The nanobody covered a surface of a Streptomyces N-acetyltransferase made of strands, adjoining loops and a helix near the C-terminus, where hydrophobic side chains lay among basic ones. All structures and outcomes here were computed, so any statement about binding is a prediction from a modelled interface, not a measurement.

Target sequence: MSSEEQVPVTEQLIDNIDQGRFELCRDDDLVGWLYYTHLKPNRYALRHTEVEMSHRHEGVGGALVRRVFDEIRARGGTITAICPFVVDYLSRTTAHADLVDARHPGYSDRAAAESARVAAGG

Starting nanobody: QVQLQESGGGLVQPGGSLRLSCAASGSTISFAFVGWYRQAPGKQREPVAISDPFGNTDYAEPVKGRFTISRDNAQNKVYLQMNSLKPEDTAVYYCWLERGFSPGESWGQGTQVTVSS

Backbone model:
């Protein structure tokens, strides 16, 4: 009998500086990534979130954003929220309000972010 | 596939001014981050000035109060007004663009700015 017993997932966040993205890996699989731009050394514009297709519906998007927020906080940084997924995540809680850059917050709601994304893709 | 072309570099005396221009083609800059970086001999390329899609600007400390970035979204151009130039501003200046919602950054080929008496 083969059993898919639950094995603890090893989850790592990797900062891929060359590609300008944080990468979430689970058991050595790259499952999601989040592109950023440094506006200053410690100010991160979070631009675009992707989840590997075979890992959709596994909570990857939320885990990725939480890990990225934790890492940026550990670096003493702030974020500018551009990606509609990140904007939506922030809208669901006040727990990360201190992480959003006071002078450069980005979009304040998902609809505005999504409208801008569509217009930019033209 | 965004292409960036700088102009306006040159040799200038200390205390002088230059205005750099960057023409973008292949995509609108309206939703992009745009800016200027510079690289002095033997140093890493460093940010000088950045303009975000929301109209905010940011400057490296050594240039605050002397340099002004601006953008013209309608003409797809980015500018850097450089005043009160110092020898330490001598570098190759690069126009830079990062797409706002998707991967992709573009760099110009650079324009030399030399501040010397």
């Amino acid at each position: 009998m083969s059993s898919e017993e639950q094995v603890p997932v090893t989850e790592q966040l990797i900062d891929n500086i060359d590609q300008g993205r944080f990468e979430l890996c689970r058991d050595d699989d790259l499952v999601g990534w989040l592109y950023y731009t440094h506006l200053k050394p410690n100010r991160y514009a979070l631009r675009h979130t992707e989840v590997e297709m075979s890992h959709r519906h596994e909570g990857v998007g939320g885990a990725l954003v939480r890990r990225v927020f934790d890492e940026i906080r550990a670096r003493g940084g702030t974020i500018t929220a551009i990606c509609p997924f990140v904007v939506d995540y922030l809208s669901r809680t006040t727990a990360h309000a201190d992480l959003v850059d006071a002078r450069h917050p980005g979009y304040s709601d998902r609809a505005a972010a999504e409208s801008a994304r569509v217009a930019a893709g033209g | 596939q965004v292409q960036l072309q700088e102009s306006g570099g040159g040799l200038v005396q200390p205390g002088g001014s230059l205005r750099l221009s960057c023409a973008a083609s292949g995509s609108t800059i309206s939703f992009a981050f745009v800016g200027w970086y510079r690289q002095a001999p033997g140093k890493q390329r460093e940010p000088v000035a950045i303009s975000d899609p929301f109209g905010n600007t940011d400057y490296a400390e050594p240039v605050k109060g002397r340099f002004t970035i601006s953008r013209d979204n309608a003409q797809n151009k980015v500018y850097l007004q450089m005043n009160s130039l110092k020898p330490e501003d001598t570098a190759v200046y690069y126009c830079w663009l990062e797409r706002g919602f998707s991967p992709g950054e573009s760099w110009g080929q650079g324009t030399q700015v030399t501040v010397s008496s």

Residues are numbered sequentially along each chain, not by an antibody scheme. Every swap was made in the nanobody, on the best design so far, called the baseline.

## Design 1: all three loops

F33A/D52S/W96F/G100K was predicted to be very harmful, and no reliable complex emerged. In CDR1, Phe33 had rested against target Leu39, Ala45, Arg47 and Ile82, while the other swapped residues only grazed the target. Losing that ring, or placing lysine near target Arg47, could have been responsible.

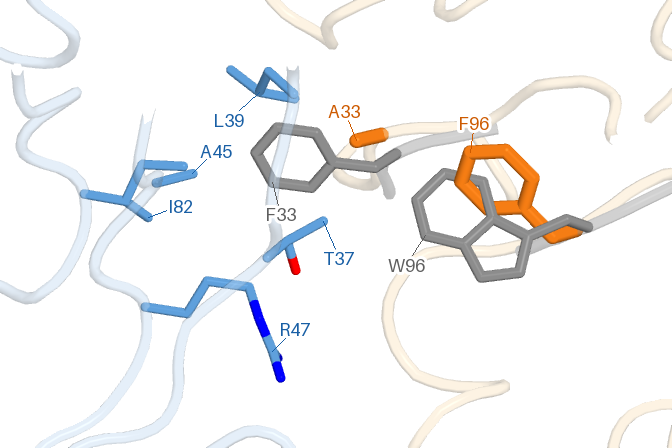
F33A/W96F laid onto the earlier pose near target Thr37, Leu39, Arg47 and Ile82, with old side chains gray, new ones orange and target residues blue. The close-ups each come from a single predicted structure, whose polar contacts are dashed; the text follows the consensus of the predictions, so the two can differ.

## Design 2: positions 31 and 58

F31Y/D58E was expected to help and became the baseline. Tyr31 in CDR1 kept the ring against Ala116, Ala119 and Ala120 of the target helix. In CDR2, the longer Glu58 reached target Leu39, keeping a salt bridge to target Arg43 but losing that to Lys40. Binder Glu98 also gained a hydrogen bond to target Thr37. Neither swap could be credited alone.

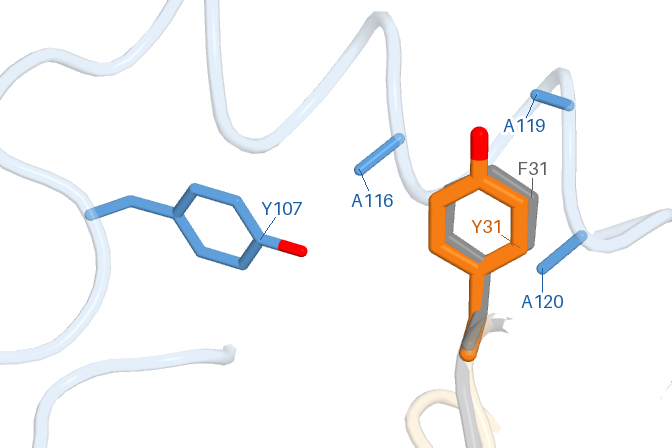
F31Y beside target Ala116, Ala119 and Ala120.

## Design 3: positions 33 and 102

F33Y/S102G was expected to hurt, leaving the baseline unchanged. Tyr33 held target Leu39 and Ala45 but lost Thr37, Arg47 and Ile82. In CDR3, Gly102 kept the backbone hydrogen bond to target Arg47 but lacked serine's bond to target Gly122. Binder Phe101 lost its backbone bond to target His48, suggesting a looser loop.

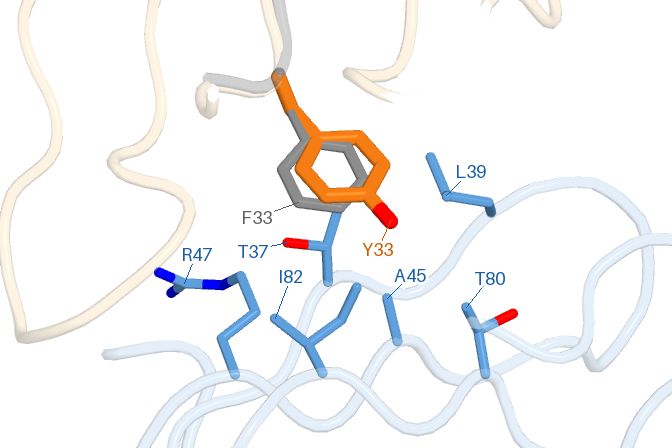
F33Y among target Leu39, Ala45, Arg47 and Ile82.

## Design 4: neighbors in CDR3

F101M/S102W was predicted to be severely harmful, with no dependable placement of the binder. Phe101 had nestled among target Ile82, Pro84, Tyr107, Ala116, Arg117 and Ala120. Flexible methionine may have filled this site poorly, or tryptophan may have crowded the backbone bond to target Arg47.

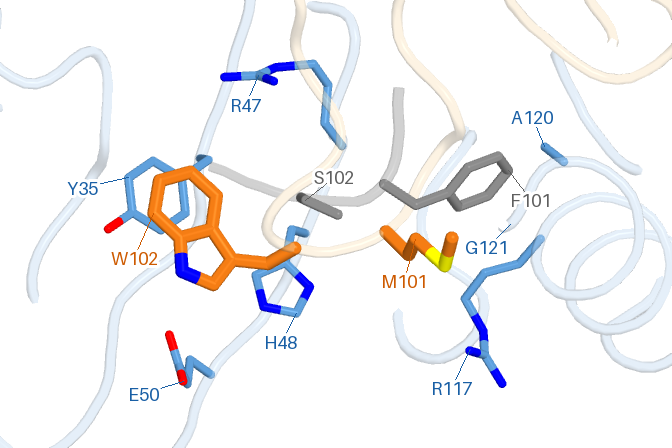
F101M/S102W near target Arg47, His48, Arg117 and Ala120.

## Design 5: positions 58 and 101

E58D/F101M was expected to hurt badly, and the binding geometry became uncertain. Asp58 had already paired with target Lys40 and Arg43 in the starting complex, so removing the Phe101 ring was the likelier cause.

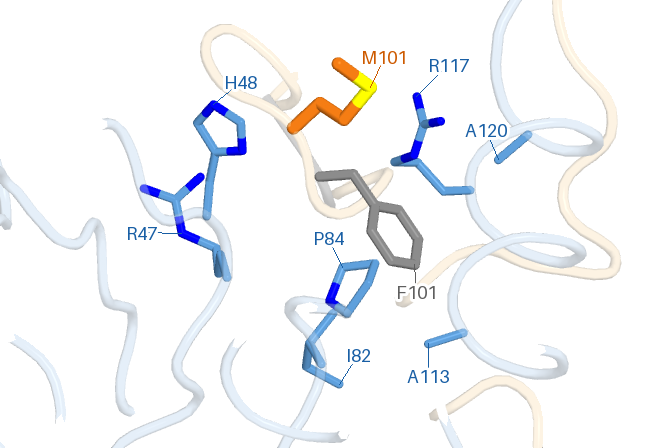
F101M near target Ile82, Pro84 and Arg117.

## Design 6: positions 54 and 100

For F54I/G100W, the prediction was strongly harmful, without a trustworthy pose. Phe54 in CDR2 had lain against target Ile82, Gly106 and Tyr107, which isoleucine might cover less fully. Tryptophan also added great bulk where Gly100 had just skirted target Arg47 and Ile82.

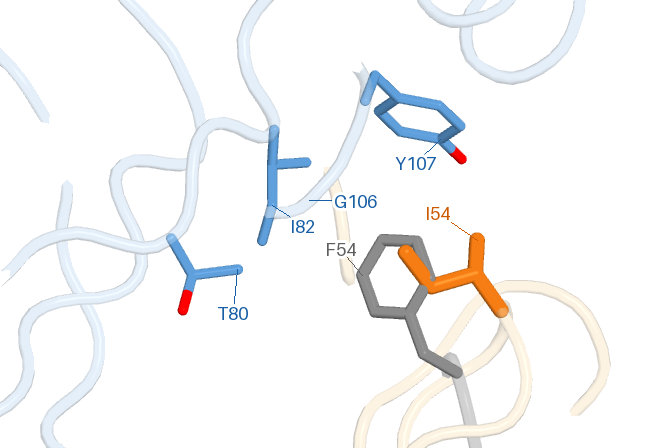
F54I beside target Ile82, Gly106 and Tyr107.

## Design 7: rings and a proline

F33L/D52T/F101Y/P103L was predicted to be very harmful and yielded no settled complex. It removed the Phe33 ring, added a hydroxyl in the largely nonpolar Phe101 site, and replaced the rigid Pro103 beside target Tyr35 and His48. Any of these might have mattered more than the marginal Asp52.

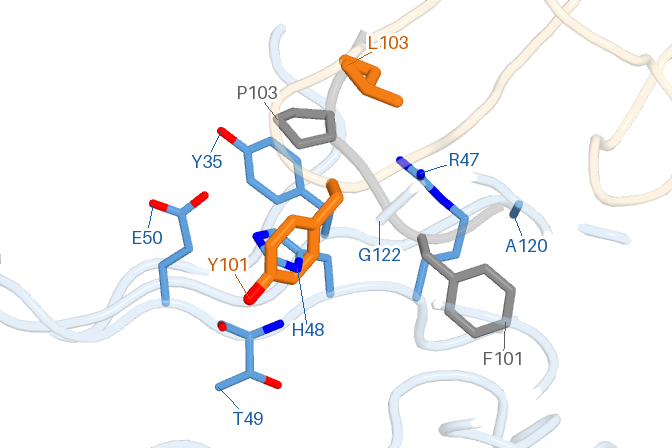
F101Y/P103L laid onto the earlier pose near target Tyr35, Arg47, His48 and Ala120.

## Design 8: aromatics and charge

F33I/F54E/E98L/F101Y was expected to hurt greatly, leaving the binder's position unresolved. The phenylalanines around target Ile82 all changed, with Phe54 giving way to a charge. Leu98 in CDR3 also could not reproduce glutamate's bonds to target Thr37 and Arg47.

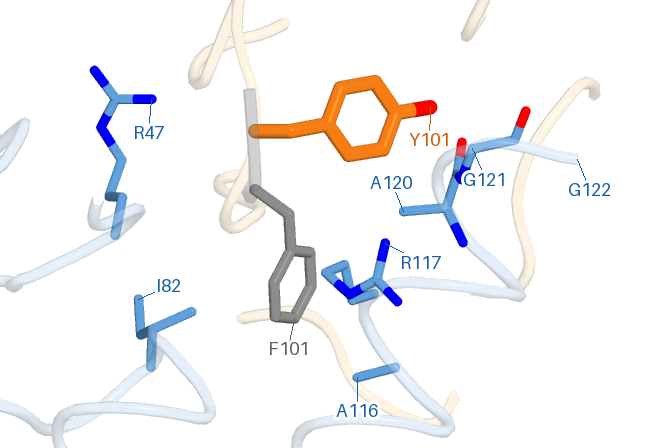
F101Y near target Ile82, Ala116, Arg117 and Ala120.

## Design 9: the glutamates

E58L/E98Q was predicted to be helpful and was carried forward. Leu58 retained only target Leu39, giving up Lys40 and the Arg43 salt bridge. Gln98 stayed against target Arg47 without the salt bridge or the bond to target Thr37, which binder Phe33 also ceased to touch. These losses did not explain the gain, although neutral side chains may cost less to remove from water.

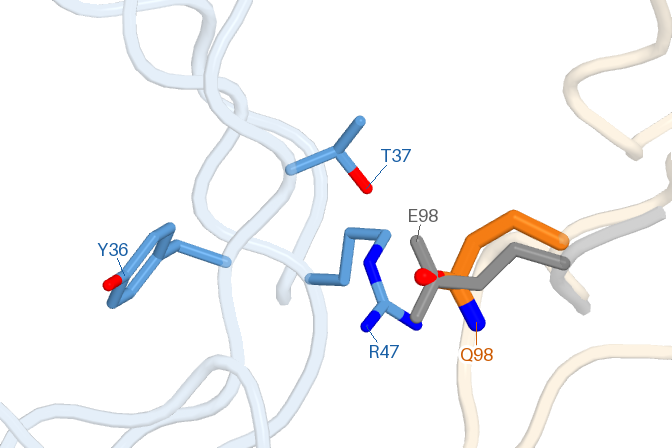
E98Q beside target Thr37 and Arg47.

## Design 10: positions 33 and 103

F33Y/P103R was predicted to be highly harmful, and no credible pose remained. Tyrosine added a hydroxyl to the ring beside target Leu39 and Ile82. Arginine replaced the proline against target Tyr35, perhaps loosening CDR3 while bringing positive charge toward a basic surface.

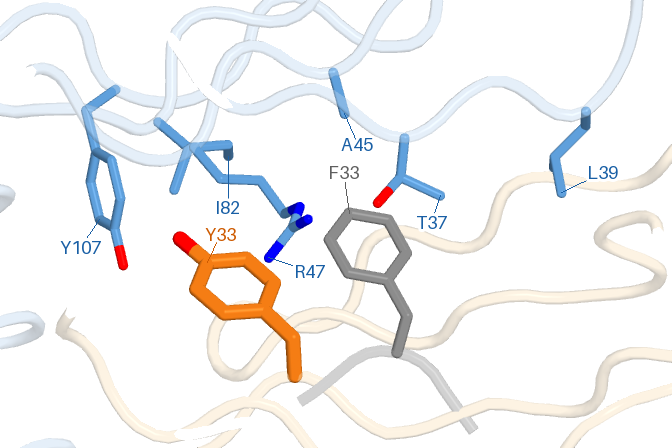
F33Y near target Leu39, Ala45, Arg47 and Ile82.

## Design 11: glycines in CDR3

Y31F/L58M/Q98G/S102G was expected to hurt severely, with no reliable docking. Phe31 had suited the target helix at the start, and methionine resembled leucine. Suspicion therefore fell on the glycines, which removed the Gln98 contact with target Arg47 and probably made CDR3 more flexible.

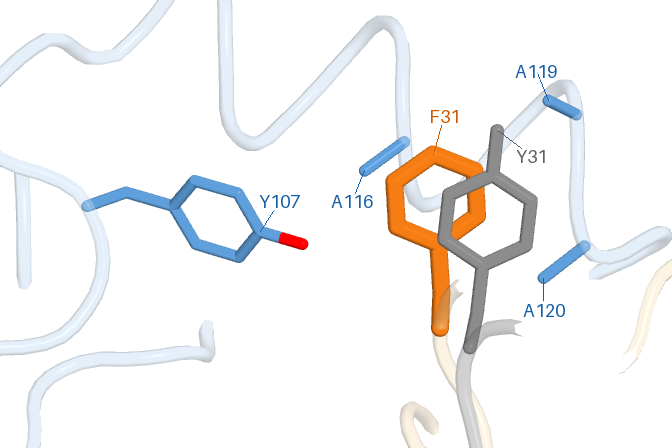
Y31F beside target Ala116, Ala119 and Ala120.

## Design 12: redistributed bulk

F33W/F54S/G100I/S102E was predicted to be very harmful and left the complex ill defined. Serine took away the Phe54 ring beside target Tyr107, while the other swaps enlarged residues around target Arg47. Lost coverage and crowding were both plausible causes.

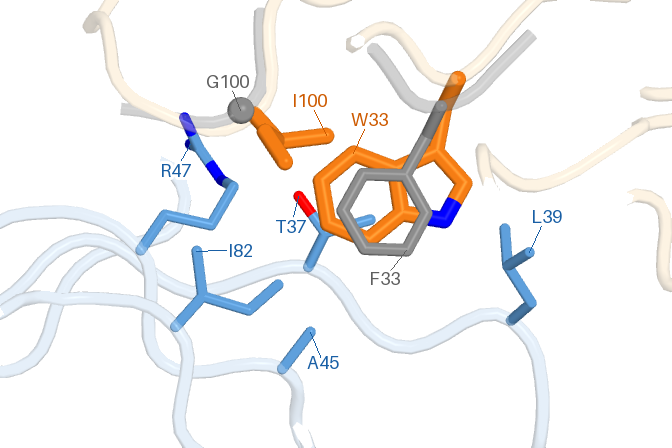
F33W/G100I near target Leu39, Arg47 and Ile82.

## Design 13: serines at 56 and 101

N56S/F101S was expected to hurt badly, and the model found no firm arrangement. Asn56 in CDR2 had touched only target His104, so shrinking the extensively engaged Phe101 seemed the larger loss.

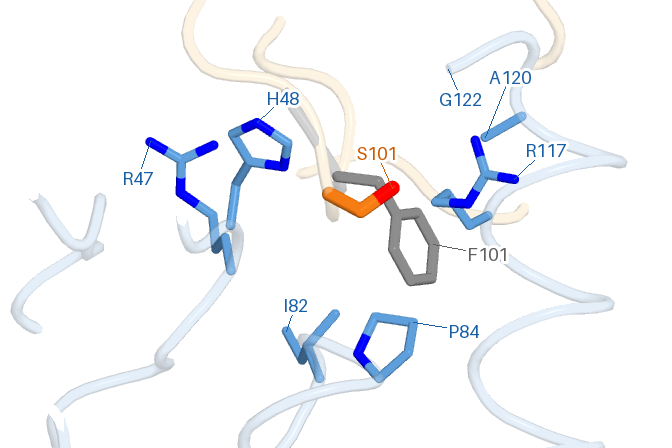
F101S near target Ile82, Pro84, Arg117 and Ala120.

## Design 14: across the interface

Y31V/D52Y/L58D/F101M was predicted to be strongly harmful, again without a dependable pose. Rings were removed both at the target's helical alanines and beside its Pro84. Another was added where Asp52 had only brushed target Arg43 and His104, so no single cause could be assigned.

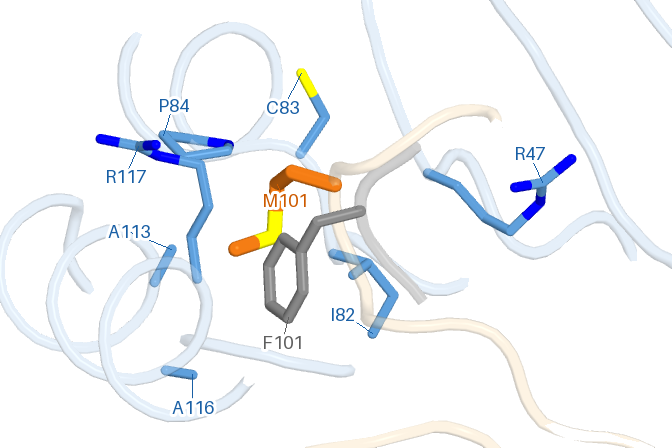
F101M near target Ile82, Pro84, Ala116 and Arg117.

## Design 15: CDR1 and CDR2

A32S/F33Y/P53I/L58E was expected to help and became the new baseline. Ile53 reached target Ile82, where proline had made no steady contact. Glu58 kept target Leu39 and formed salt bridges with Lys40 and Arg43. Tyr33 held target Leu39, Arg47 and Ile82 but lost Ala45, and Ser32 made no lasting contact.

The gain came even though binder Phe101 lost target Ala120 and framework Lys64 approached the like-charged target Lys40. The added hydrophobic contact and ion pairs plausibly contributed, but neither was isolated. Tyrosine at 33, present in two earlier setbacks, was evidently acceptable in this company.

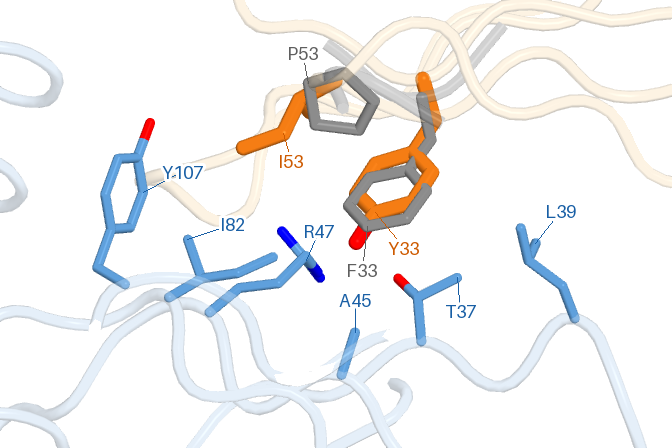
F33Y/P53I near target Leu39, Arg47, Ile82 and Tyr107.

## Design 16: positions 56 and 101

N56Q/F101E was predicted to be severely harmful, and the pose became unreliable. Glutamine only lengthened the amide beside target His104. Glutamate put a charge into the mostly hydrophobic Phe101 site, probably a poor exchange even with target Arg117 nearby.

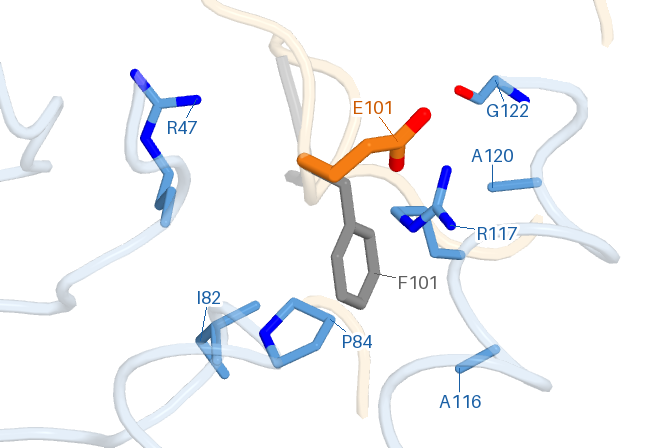
F101E near target Ile82, Pro84, Ala116 and Arg117.

## Design 17: small side chains and an acid

T28S/Q98E/G100A/S102G was expected to hurt greatly, although the binder stayed docked. Glu98 regained its bonds to target Thr37 and Arg47, Ala100 and Gly102 kept their predecessors' contacts, and Ser28 made no steady contact. However, binder Ile50 and Glu58 lost target Leu39, and binder Ile53 lost target Ile82. The restored salt bridge apparently did not offset this poorer CDR2 packing.

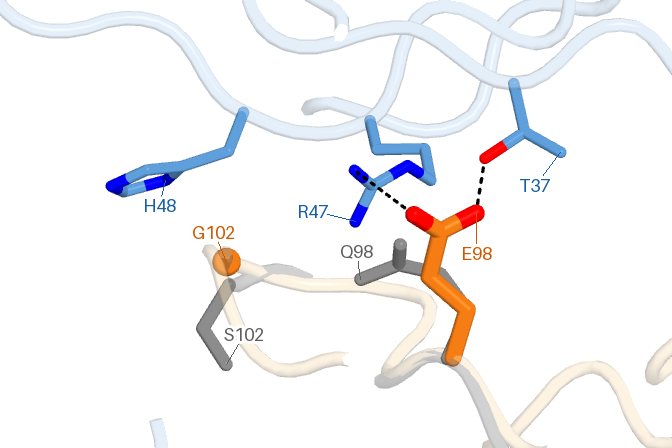
Q98E/S102G beside target Thr37, Arg47 and His48.

## Design 18: position 50 and CDR3

I50V/Q98E/R99N/P103Y was predicted to be very harmful, and the baseline stood. Val50 still met target Leu39, Asn99 kept the backbone bond to target Arg47, and Tyr103 lay against target Tyr35. Glu98 recovered its bonds to target Thr37 and Arg47, and binder Phe101 regained target Ala120. The contacts offered no explanation for the decline.

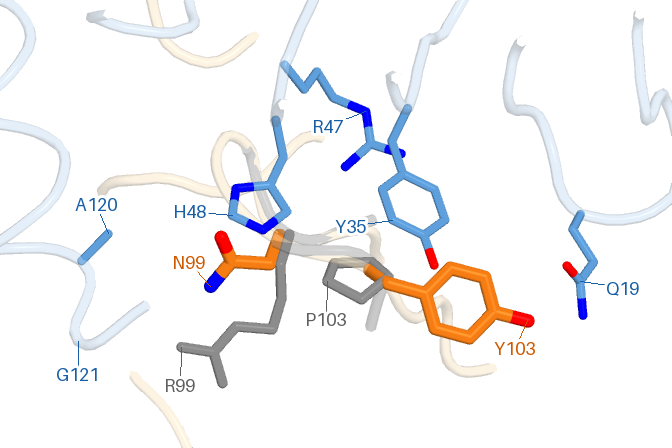
R99N/P103Y near target Tyr35, Arg47 and His48.

## What the predictions favored

Design 15 was the best overall. It carried F31Y/A32S/F33Y/P53I/D58E/E98Q relative to the start and was predicted to bind far better, with a confidently modelled interface.

Final nanobody: QVQLQESGGGLVQPGGSLRLSCAASGSTISYSYVGWYRQAPGKQREPVAISDIFGNTEYAEPVKGRFTISRDNAQNKVYLQMNSLKPEDTAVYYCWLQRGFSPGESWGQGTQVTVSS

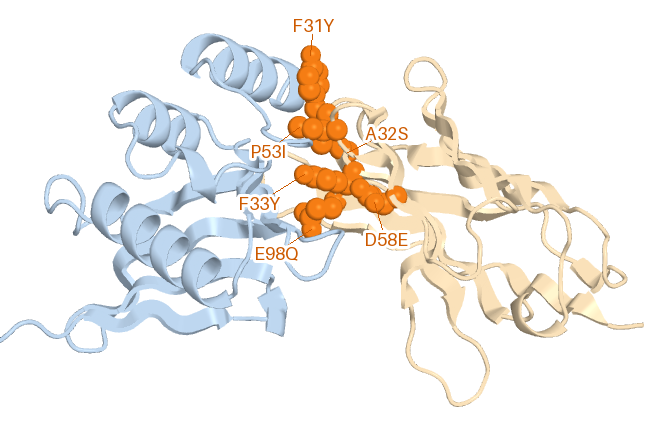
The whole final complex, with the target pale blue, the binder pale orange and side chains that differ from the start as orange spheres.

The predictions favored a hydrophobic cluster around target Ile82, formed by binder Phe101, Phe54, Ile53 and phenylalanine or tyrosine at 33. Another ring at binder position 31 covered the target's helical alanines. Every design that replaced Phe101 or Phe54 lost a reliable pose, although each carried other swaps too.

Along target Arg47 and His48, the models favored backbone hydrogen bonds from CDR3, with Gly100, Ser102 and Pro103 retained. Neutral glutamine sufficed at binder position 98, and a salt bridge there did not guarantee a better prediction. At binder position 58, both glutamate and leucine reached target Leu39 in improved designs, with glutamate also pairing with target Lys40 and Arg43. The changes to avoid, on these predictions, were stripping the aromatic rings and adding bulk or flexibility to CDR3.